The target was a bacterial MarR family transcriptional regulator.

Target sequence: MNSSMALSALFLDIFRANALLVAAGDQLVAPLGLTSARWQVLGTVAMAPAPQPVAHIARDMGLARQSVQRLVNELVEAGLVELRENPHHRRSKLVCLTDQGRQAVASIHKLQRPWVDGLATGLDSEKIAIAAEVLQTLRQRLAQSTDESSD

Starting nanobody (VHH), numbered sequentially along the chain: QVQLVESGGGLVQAGGSLRLSCAVSGRIIGIYYEGWFRQAPGKEREFVATIQVSSGSTLYADSVKGRFTISRDTAKNMVFLQMNSLKIEDTALYYCAVQKLEDWFGTPTPDGLTYWGQGTQVTVSS

This is the structural model for those sequences.
Amino acid sequence: MNSSMALSALFLDIFRANALLVAAGDQLVAPLGLTSARWQVLGTVAMAPAPQPVAHIARDMGLARQSVQRLVNELVEAGLVELRENPHHRRSKLVCLTDQGRQAVASIHKLQRPWVDGLATGLDSEKIAIAAEVLQTLRQRLAQSTDESSD
Amino acid sequence: QVQLVESGGGLVQAGGSLRLSCAVSGRIIGIYYEGWFRQAPGKEREFVATIQVSSGSTLYADSVKGRFTISRDTAKNMVFLQMNSLKIEDTALYYCAVQKLEDWFGTPTPDGLTYWGQGTQVTVSS
């Protein structure tokens, strides 16, 4: 099997693994009143060195702005983030973690760590690293292609 | 295991330019941020610029927007800070940093793994 055929087969496994990971994440964080999608947005907000508007968060996540806006609105209603005035752009609010949001992030980590440790049992760490390198290369190539097409 | 080596600092006149470089060695897997922070004497370390490696998304402190540009060379695993229109208040020790993600959704961990370089001095004179 040549590299193109092998990569095409890998794409199918990526789609299926993603669906299973999303479902597992939903079950894992359900006791916190969260979903995998809300978790991803919350994590992105938590990692930013300064609060960002929805458009930046969406670009950082590679997701549609409207999808991220909906998730942010849900997080606001849950009290995990809040919107503050953006001094550089009057029409775009900044998404900020609340104290409750920081606590939720810590709780997610406590739930997630043992679950990942269990999945990692018996997996070869070097093979995981190689797979991660392939995926990183693909993400970079796809992101570059999208940018050039947007010209 | 991750090591960061900064270079490119020095003495420059106000209005001038400098380019800082950071060589990142060691294997970093997953989603992570590379960035620059700075610390002036007697002040707290402050954020300057960051780039998310996977997406290329950049973020700048308000004080440097339009004057500084962060970039990286993925093949050489290097990150750069181009500093233009330098001001006296830009004088500081500049640190390269990498924040490695410890869970798959980018959530900060209690351990908060951030790798810091030793810093490179930038001095802007009138």

All structures here were predicted, and each verdict on binding came from scoring those models, not from measurement.

## Round 1: Y32S, L59Y

The binder's Tyr32 (CDR1) grazed target Gln136, while Leu59 (CDR2) lay against target Pro49 and Gln52. With both swapped, the design scored below the starting one, which was kept. The variant could not be docked reliably, so its contacts offered no explanation.

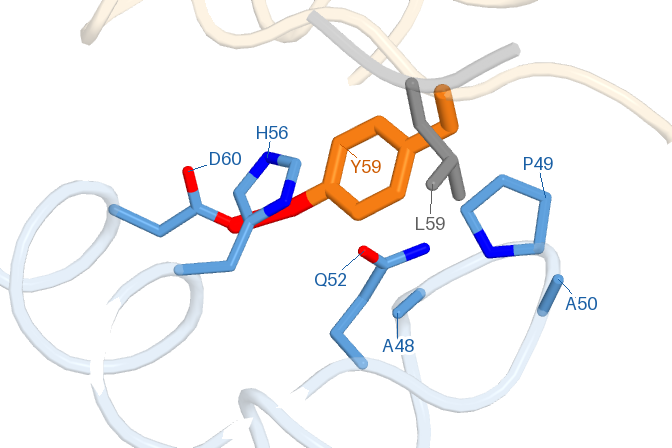
L59Y near target Pro49, Gln52 and His56, with the old side chain gray, the new one orange and target residues blue. Each close-up shows one of several predicted models, with close polar atoms joined by dashes; the text counts only contacts that most of the models share.

## Round 2: S54F, P108W

In the binder, Ser54 (CDR2) hydrogen-bonded to target Arg139, and Pro108 (CDR3) rested on target Ala46 and Met47. Predicted binding improved, and both swaps were carried forward. Phe54 lay against Arg139, while Trp108 covered target Pro49 and hydrogen-bonded to the Met47 backbone. Tryptophan offers a broad face and a ring NH that proline lacks, which may have suited this spot, though either swap could have supplied the gain.

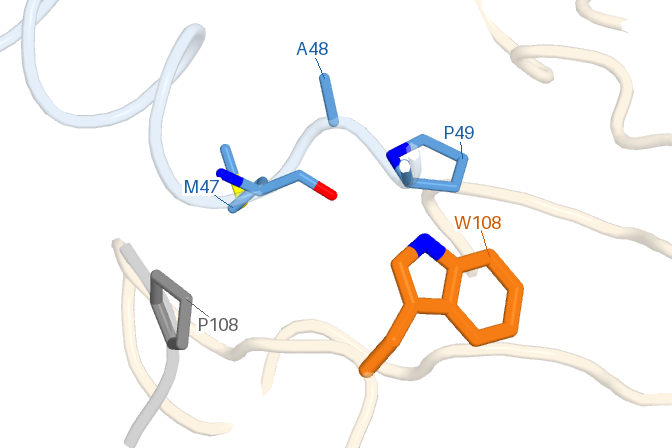
P108W beside target Met47, Ala48 and Pro49, with the old binder laid onto the new pose.

## Round 3: R27K, Y33N, S57Y

The binder's Arg27 (CDR1) formed salt bridges with target Glu126 and Glu133, and Tyr33 (CDR1) lay along target Met47, Ala48 and Pro49. Ser57 (CDR2) hydrogen-bonded to target Arg59 and Asp60. The variant scored below the best design so far and was dropped. No dependable pose emerged, so the loss could not be traced to any one swap.

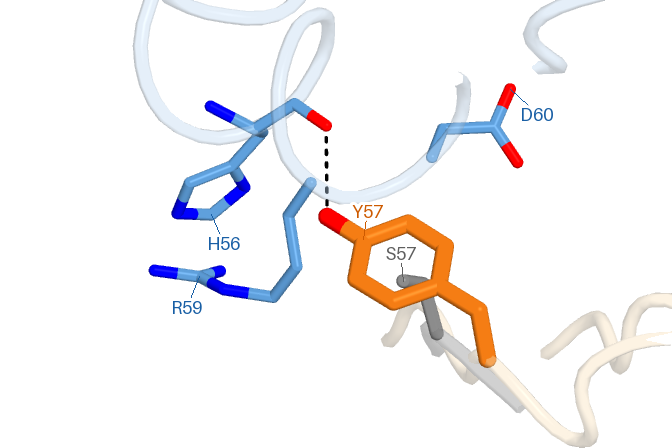
S57Y near target His56, Arg59 and Asp60.

## Round 4: S55T, L59F

Within CDR2, Ser55 hydrogen-bonded to target Asp60, and Leu59 touched target Pro49, Gln52 and His56. Predicted binding was reduced, and neither swap was kept. Thr55 still touched Asp60 but without the hydrogen bond, and Phe59 met the same partners as leucine. The pose shifted, perhaps to accommodate the larger side chains, and new contacts from binder Phe54 and Trp104 apparently did not compensate.

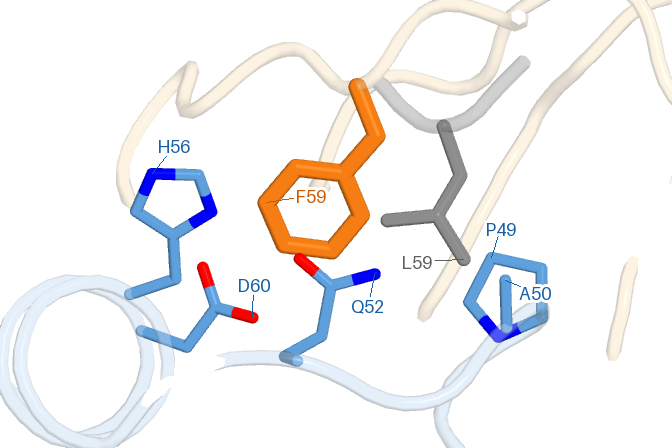
L59F among target Pro49, Gln52, His56 and Asp60.

## Round 5: D103L, F105Y

In CDR3, Asp103 formed a salt bridge with target Arg113. Phe105 contacted target Trp39, Gly43, Ile108 and His109, with a backbone hydrogen bond to the last. This pair scored above the best design so far and took its place. Leu103 settled against target Gln112, Tyr105 met target Val105 and His109, and binder Trp104 moved from Gln112 to target Gln40. An exposed salt bridge often contributes little, so this rearranged packing may have been worth more.

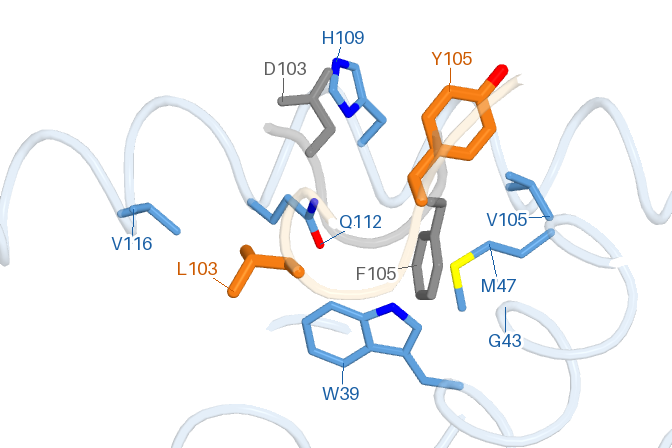
F105Y and D103L near target Trp39, Val105, His109 and Gln112.

## Round 6: Y33F, F54W

The binder's Tyr33 lay along target Met47, Ala48 and Pro49 and now hydrogen-bonded to target Asp60. Phe54 rested on target Arg139. Predicted binding was sharply reduced, and the swaps were discarded. Phe33, lacking the hydroxyl, kept only Met47, while Trp54 stayed on Arg139 and the CDR3 contacts reshuffled. Losing the bond to Asp60 plausibly contributed, though the bulkier Trp54 may have too.

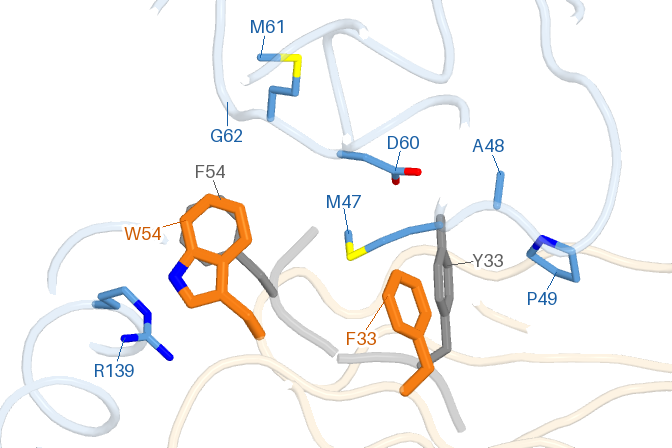
Y33F and F54W with target Met47, Pro49, Asp60 and Arg139.

## Round 7: I29F, S57N

The binder's Ile29 (CDR1) touched target Ala129, and Ser57 hydrogen-bonded to target Arg59 and Asp60. Predicted binding was essentially unchanged, so the best design so far stood. Phe29 touched target Ala132 instead, and Asn57 kept serine's bonds while adding one to the target's His56 backbone. Binder Arg27 lost its salt bridge to target Glu133, so gains and losses may have cancelled.

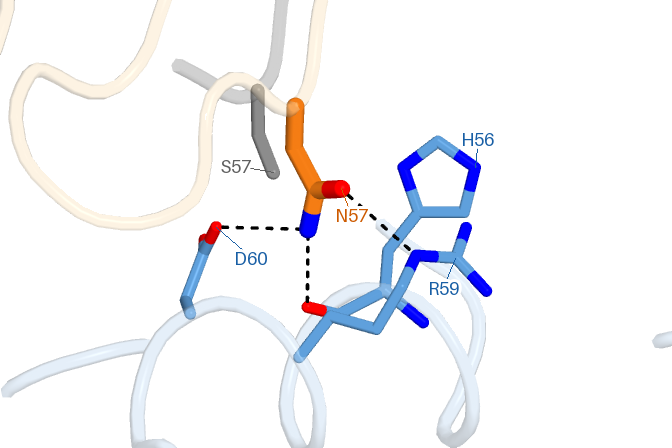
S57N beside target His56, Arg59 and Asp60.

## Round 8: T50S, L59F

The binder's Thr50 (CDR2) and Leu59 both leaned on target Pro49, with Leu59 also reaching target Gln52. The result scored below the best design so far and was set aside. Ser50, a methyl group smaller, only brushed Pro49. Phe59 spread onto target Ala48 and Ala50, but binder Tyr33 lost its hydrogen bond to target Asp60. The ring's wider coverage may have come at its neighbors' expense.

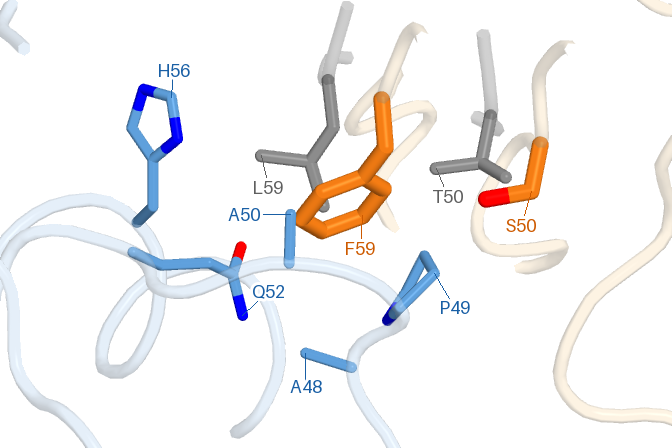
L59F and T50S around target Ala48, Pro49, Ala50 and Gln52.

## Round 9: Y33D, Q52K, G106E

The binder's Tyr33 covered target Met47 through Pro49 and bonded to target Asp60, whose backbone also hydrogen-bonded to binder Gln52 (CDR2). Gly106 (CDR3) skimmed target Ala46 and Met47. The variant scored far below the best design so far and was dropped. Its placement was too uncertain to read, but new charges beside a largely nonpolar patch, one of them an acid near Asp60, were a plausible cause.

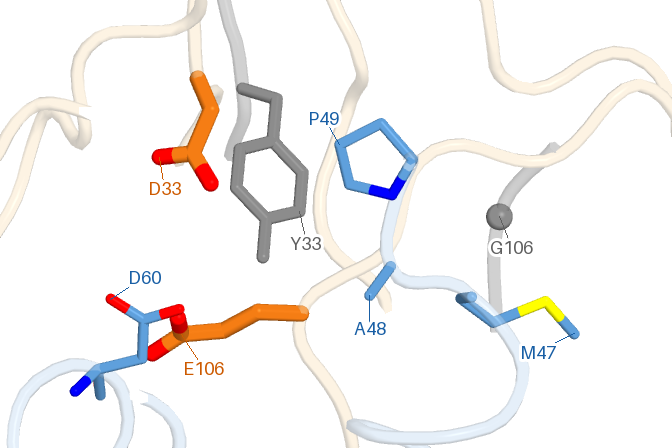
Y33D and G106E near target Met47, Ala48, Pro49 and Asp60.

## Round 10: Y32F, Y33A, Y105L

Binder Tyr32 and Tyr33 both touched target Met47, with Tyr33 also reaching target Ala48, Pro49 and Asp60. Tyr105 lay on target Val105 and His109. Together the swaps reduced predicted binding, and none was retained. Phe32 held Met47 and Leu105 added target Ile108, but Ala33 made no lasting contact. Removing that ring and its hydroxyl was the likeliest cost.

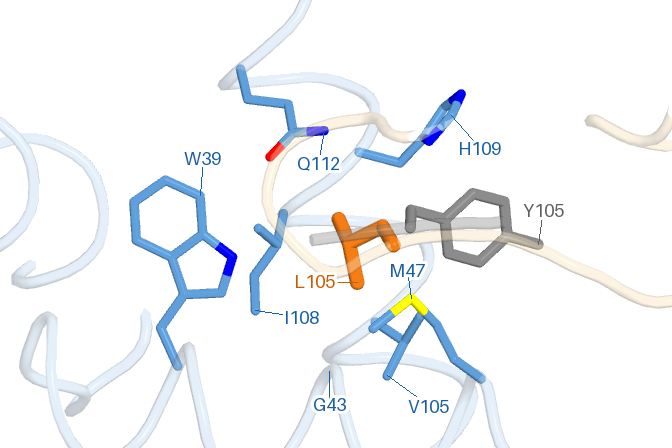
Y105L near target Val105, Ile108 and His109.

## Round 11: F54S, L59F

The binder's Phe54, which rested on target Arg139, went back to serine, and Leu59, against target Pro49 and Gln52, became phenylalanine. Predicted binding was greatly reduced, and the best design so far stayed. No reliable pose was found. Phe59 had accompanied smaller losses before, hinting that Phe54 was useful, though neither swap was tested alone.

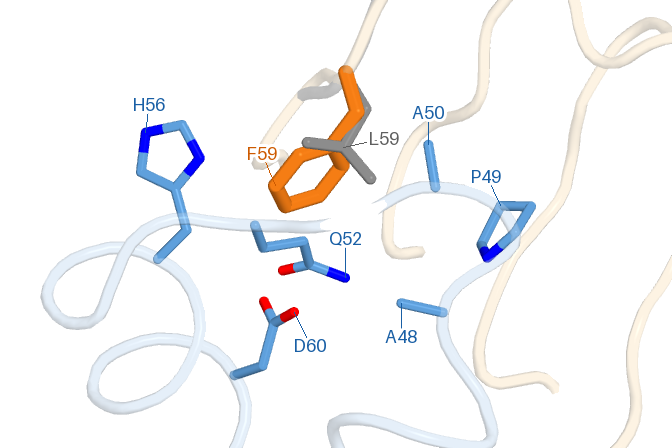
L59F near target Pro49, Gln52 and His56.

## Round 12: Y33H, L103R

Binder Tyr33 spanned target Met47 through Pro49 and bonded to target Asp60, while Leu103 sat against target Gln112. This design scored well below the best so far and was discarded. His33 only grazed Met47, and Arg103 pressed against the like-charged target Arg113. Binder Arg27 also lost target Glu133, and Trp104 traded target Gln40 for Gln112. The lost tyrosine contacts and charge repulsion could both have contributed.

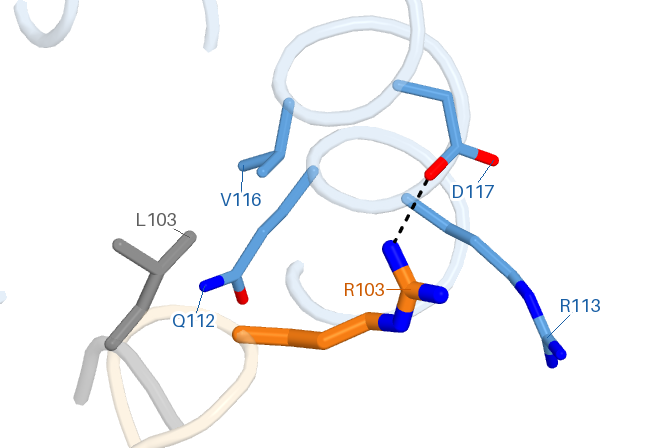
L103R beside target Gln112, Arg113, Val116 and Asp117.

## Round 13: R27Y, S55D, S57A

The binder's Arg27 touched target Ala129 and paired with target Glu133. Ser55 and Ser57 hydrogen-bonded to target Asp60, and Ser57 to target Arg59 as well. A large reduction in predicted binding followed, and nothing was carried forward. The model gave no trustworthy pose. Chemically, the swaps removed a salt-bridge partner and both hydroxyls while placing an acid near Asp60, any of which might have hurt.

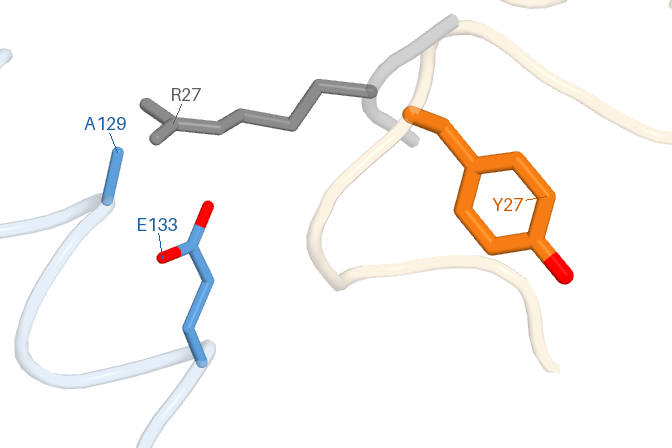
R27Y near target Ala129 and Glu133, with the variant laid onto the earlier design's pose.

## Round 14: L101P, T109D

In CDR3, Leu101 touched target Met47, whereas Thr109 had no consistent partner. The variant scored above the best design so far, and both swaps were adopted. Neither new residue held a stable contact, and binder Tyr32 lost Met47, so the contacts did not explain the gain. Proline may have stiffened the loop in a useful shape.

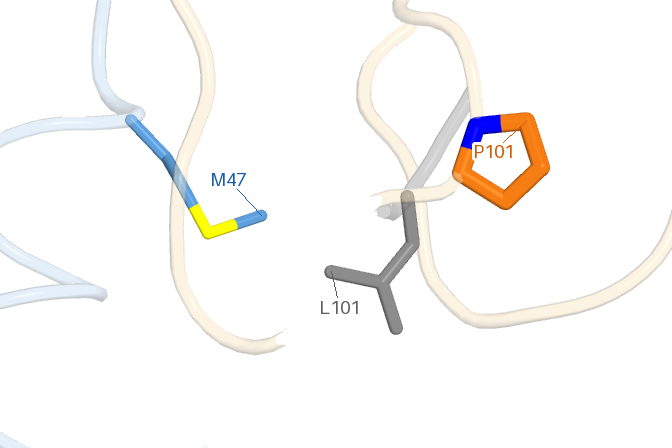
L101P near target Met47.

## Round 15: Q52A, L59I, Y105R

Binder Gln52 lay against target Asp60 and hydrogen-bonded to its backbone. Leu59 touched target Pro49 and Gln52, and Tyr105 met target Val105 and His109. Predicted binding improved, and all three swaps were kept. Ala52 hardly reached Asp60, Ile59 added target His56, and Arg105 lay along His109 and target Gln112 despite nearing the like-charged target Arg113. Binder Leu103 gained a backbone hydrogen bond to Gln112. A closer fit of CDR2 or CDR3 may have outweighed the lost bond and the repulsion.

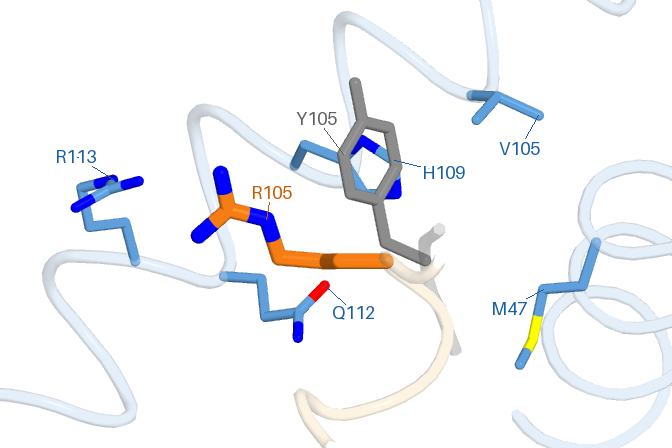
Y105R near target His109, Gln112 and Arg113.

## What the predictions favored

The round 15 design was the best overall, carrying Q52A, S54F, L59I, L101P, D103L, F105R, P108W and T109D. It scored far above the start, although its modelled interface was only moderately confident.

Final sequence: QVQLVESGGGLVQAGGSLRLSCAVSGRIIGIYYEGWFRQAPGKEREFVATIAVFSGSTIYADSVKGRFTISRDTAKNMVFLQMNSLKIEDTALYYCAVQKPELWRGTWDPDGLTYWGQGTQVTVSS

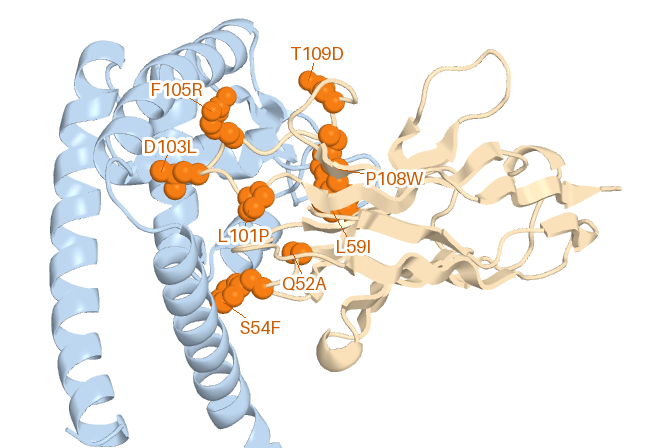
The final complex, with the target pale blue, the binder pale orange and side chains that differ from the start as orange spheres.

Swaps always came in groups, so preferences at single positions were inferences. The predictions favored covering the target's Met47 to Pro49 stretch with binder Tyr33, Thr50, Trp108 and an aliphatic residue at 59. Around target Arg59 and Asp60, they favored neutral hydrogen-bond donors: Tyr33, Ser55, and serine or asparagine at 57. Phenylalanine appeared to suit binder position 54, ending against target Gly62, while binder Arg27 supplied a positive partner for the target's Glu126 and Glu133 region.

In CDR3, the favored arrangement put nonpolar Leu103 and Trp104 against target Trp39, with backbone hydrogen bonds to target Gln112 and His109, respectively. Binder position 105, beside His109, accepted either an aromatic ring or arginine.

The predictions argued most consistently against replacing binder Tyr33 or putting an aromatic ring at 59, as every such variant scored below the best design of its round. More tentatively, they disfavored replacing binder Arg27, placing arginine at 103, and adding acidic side chains near target Asp60.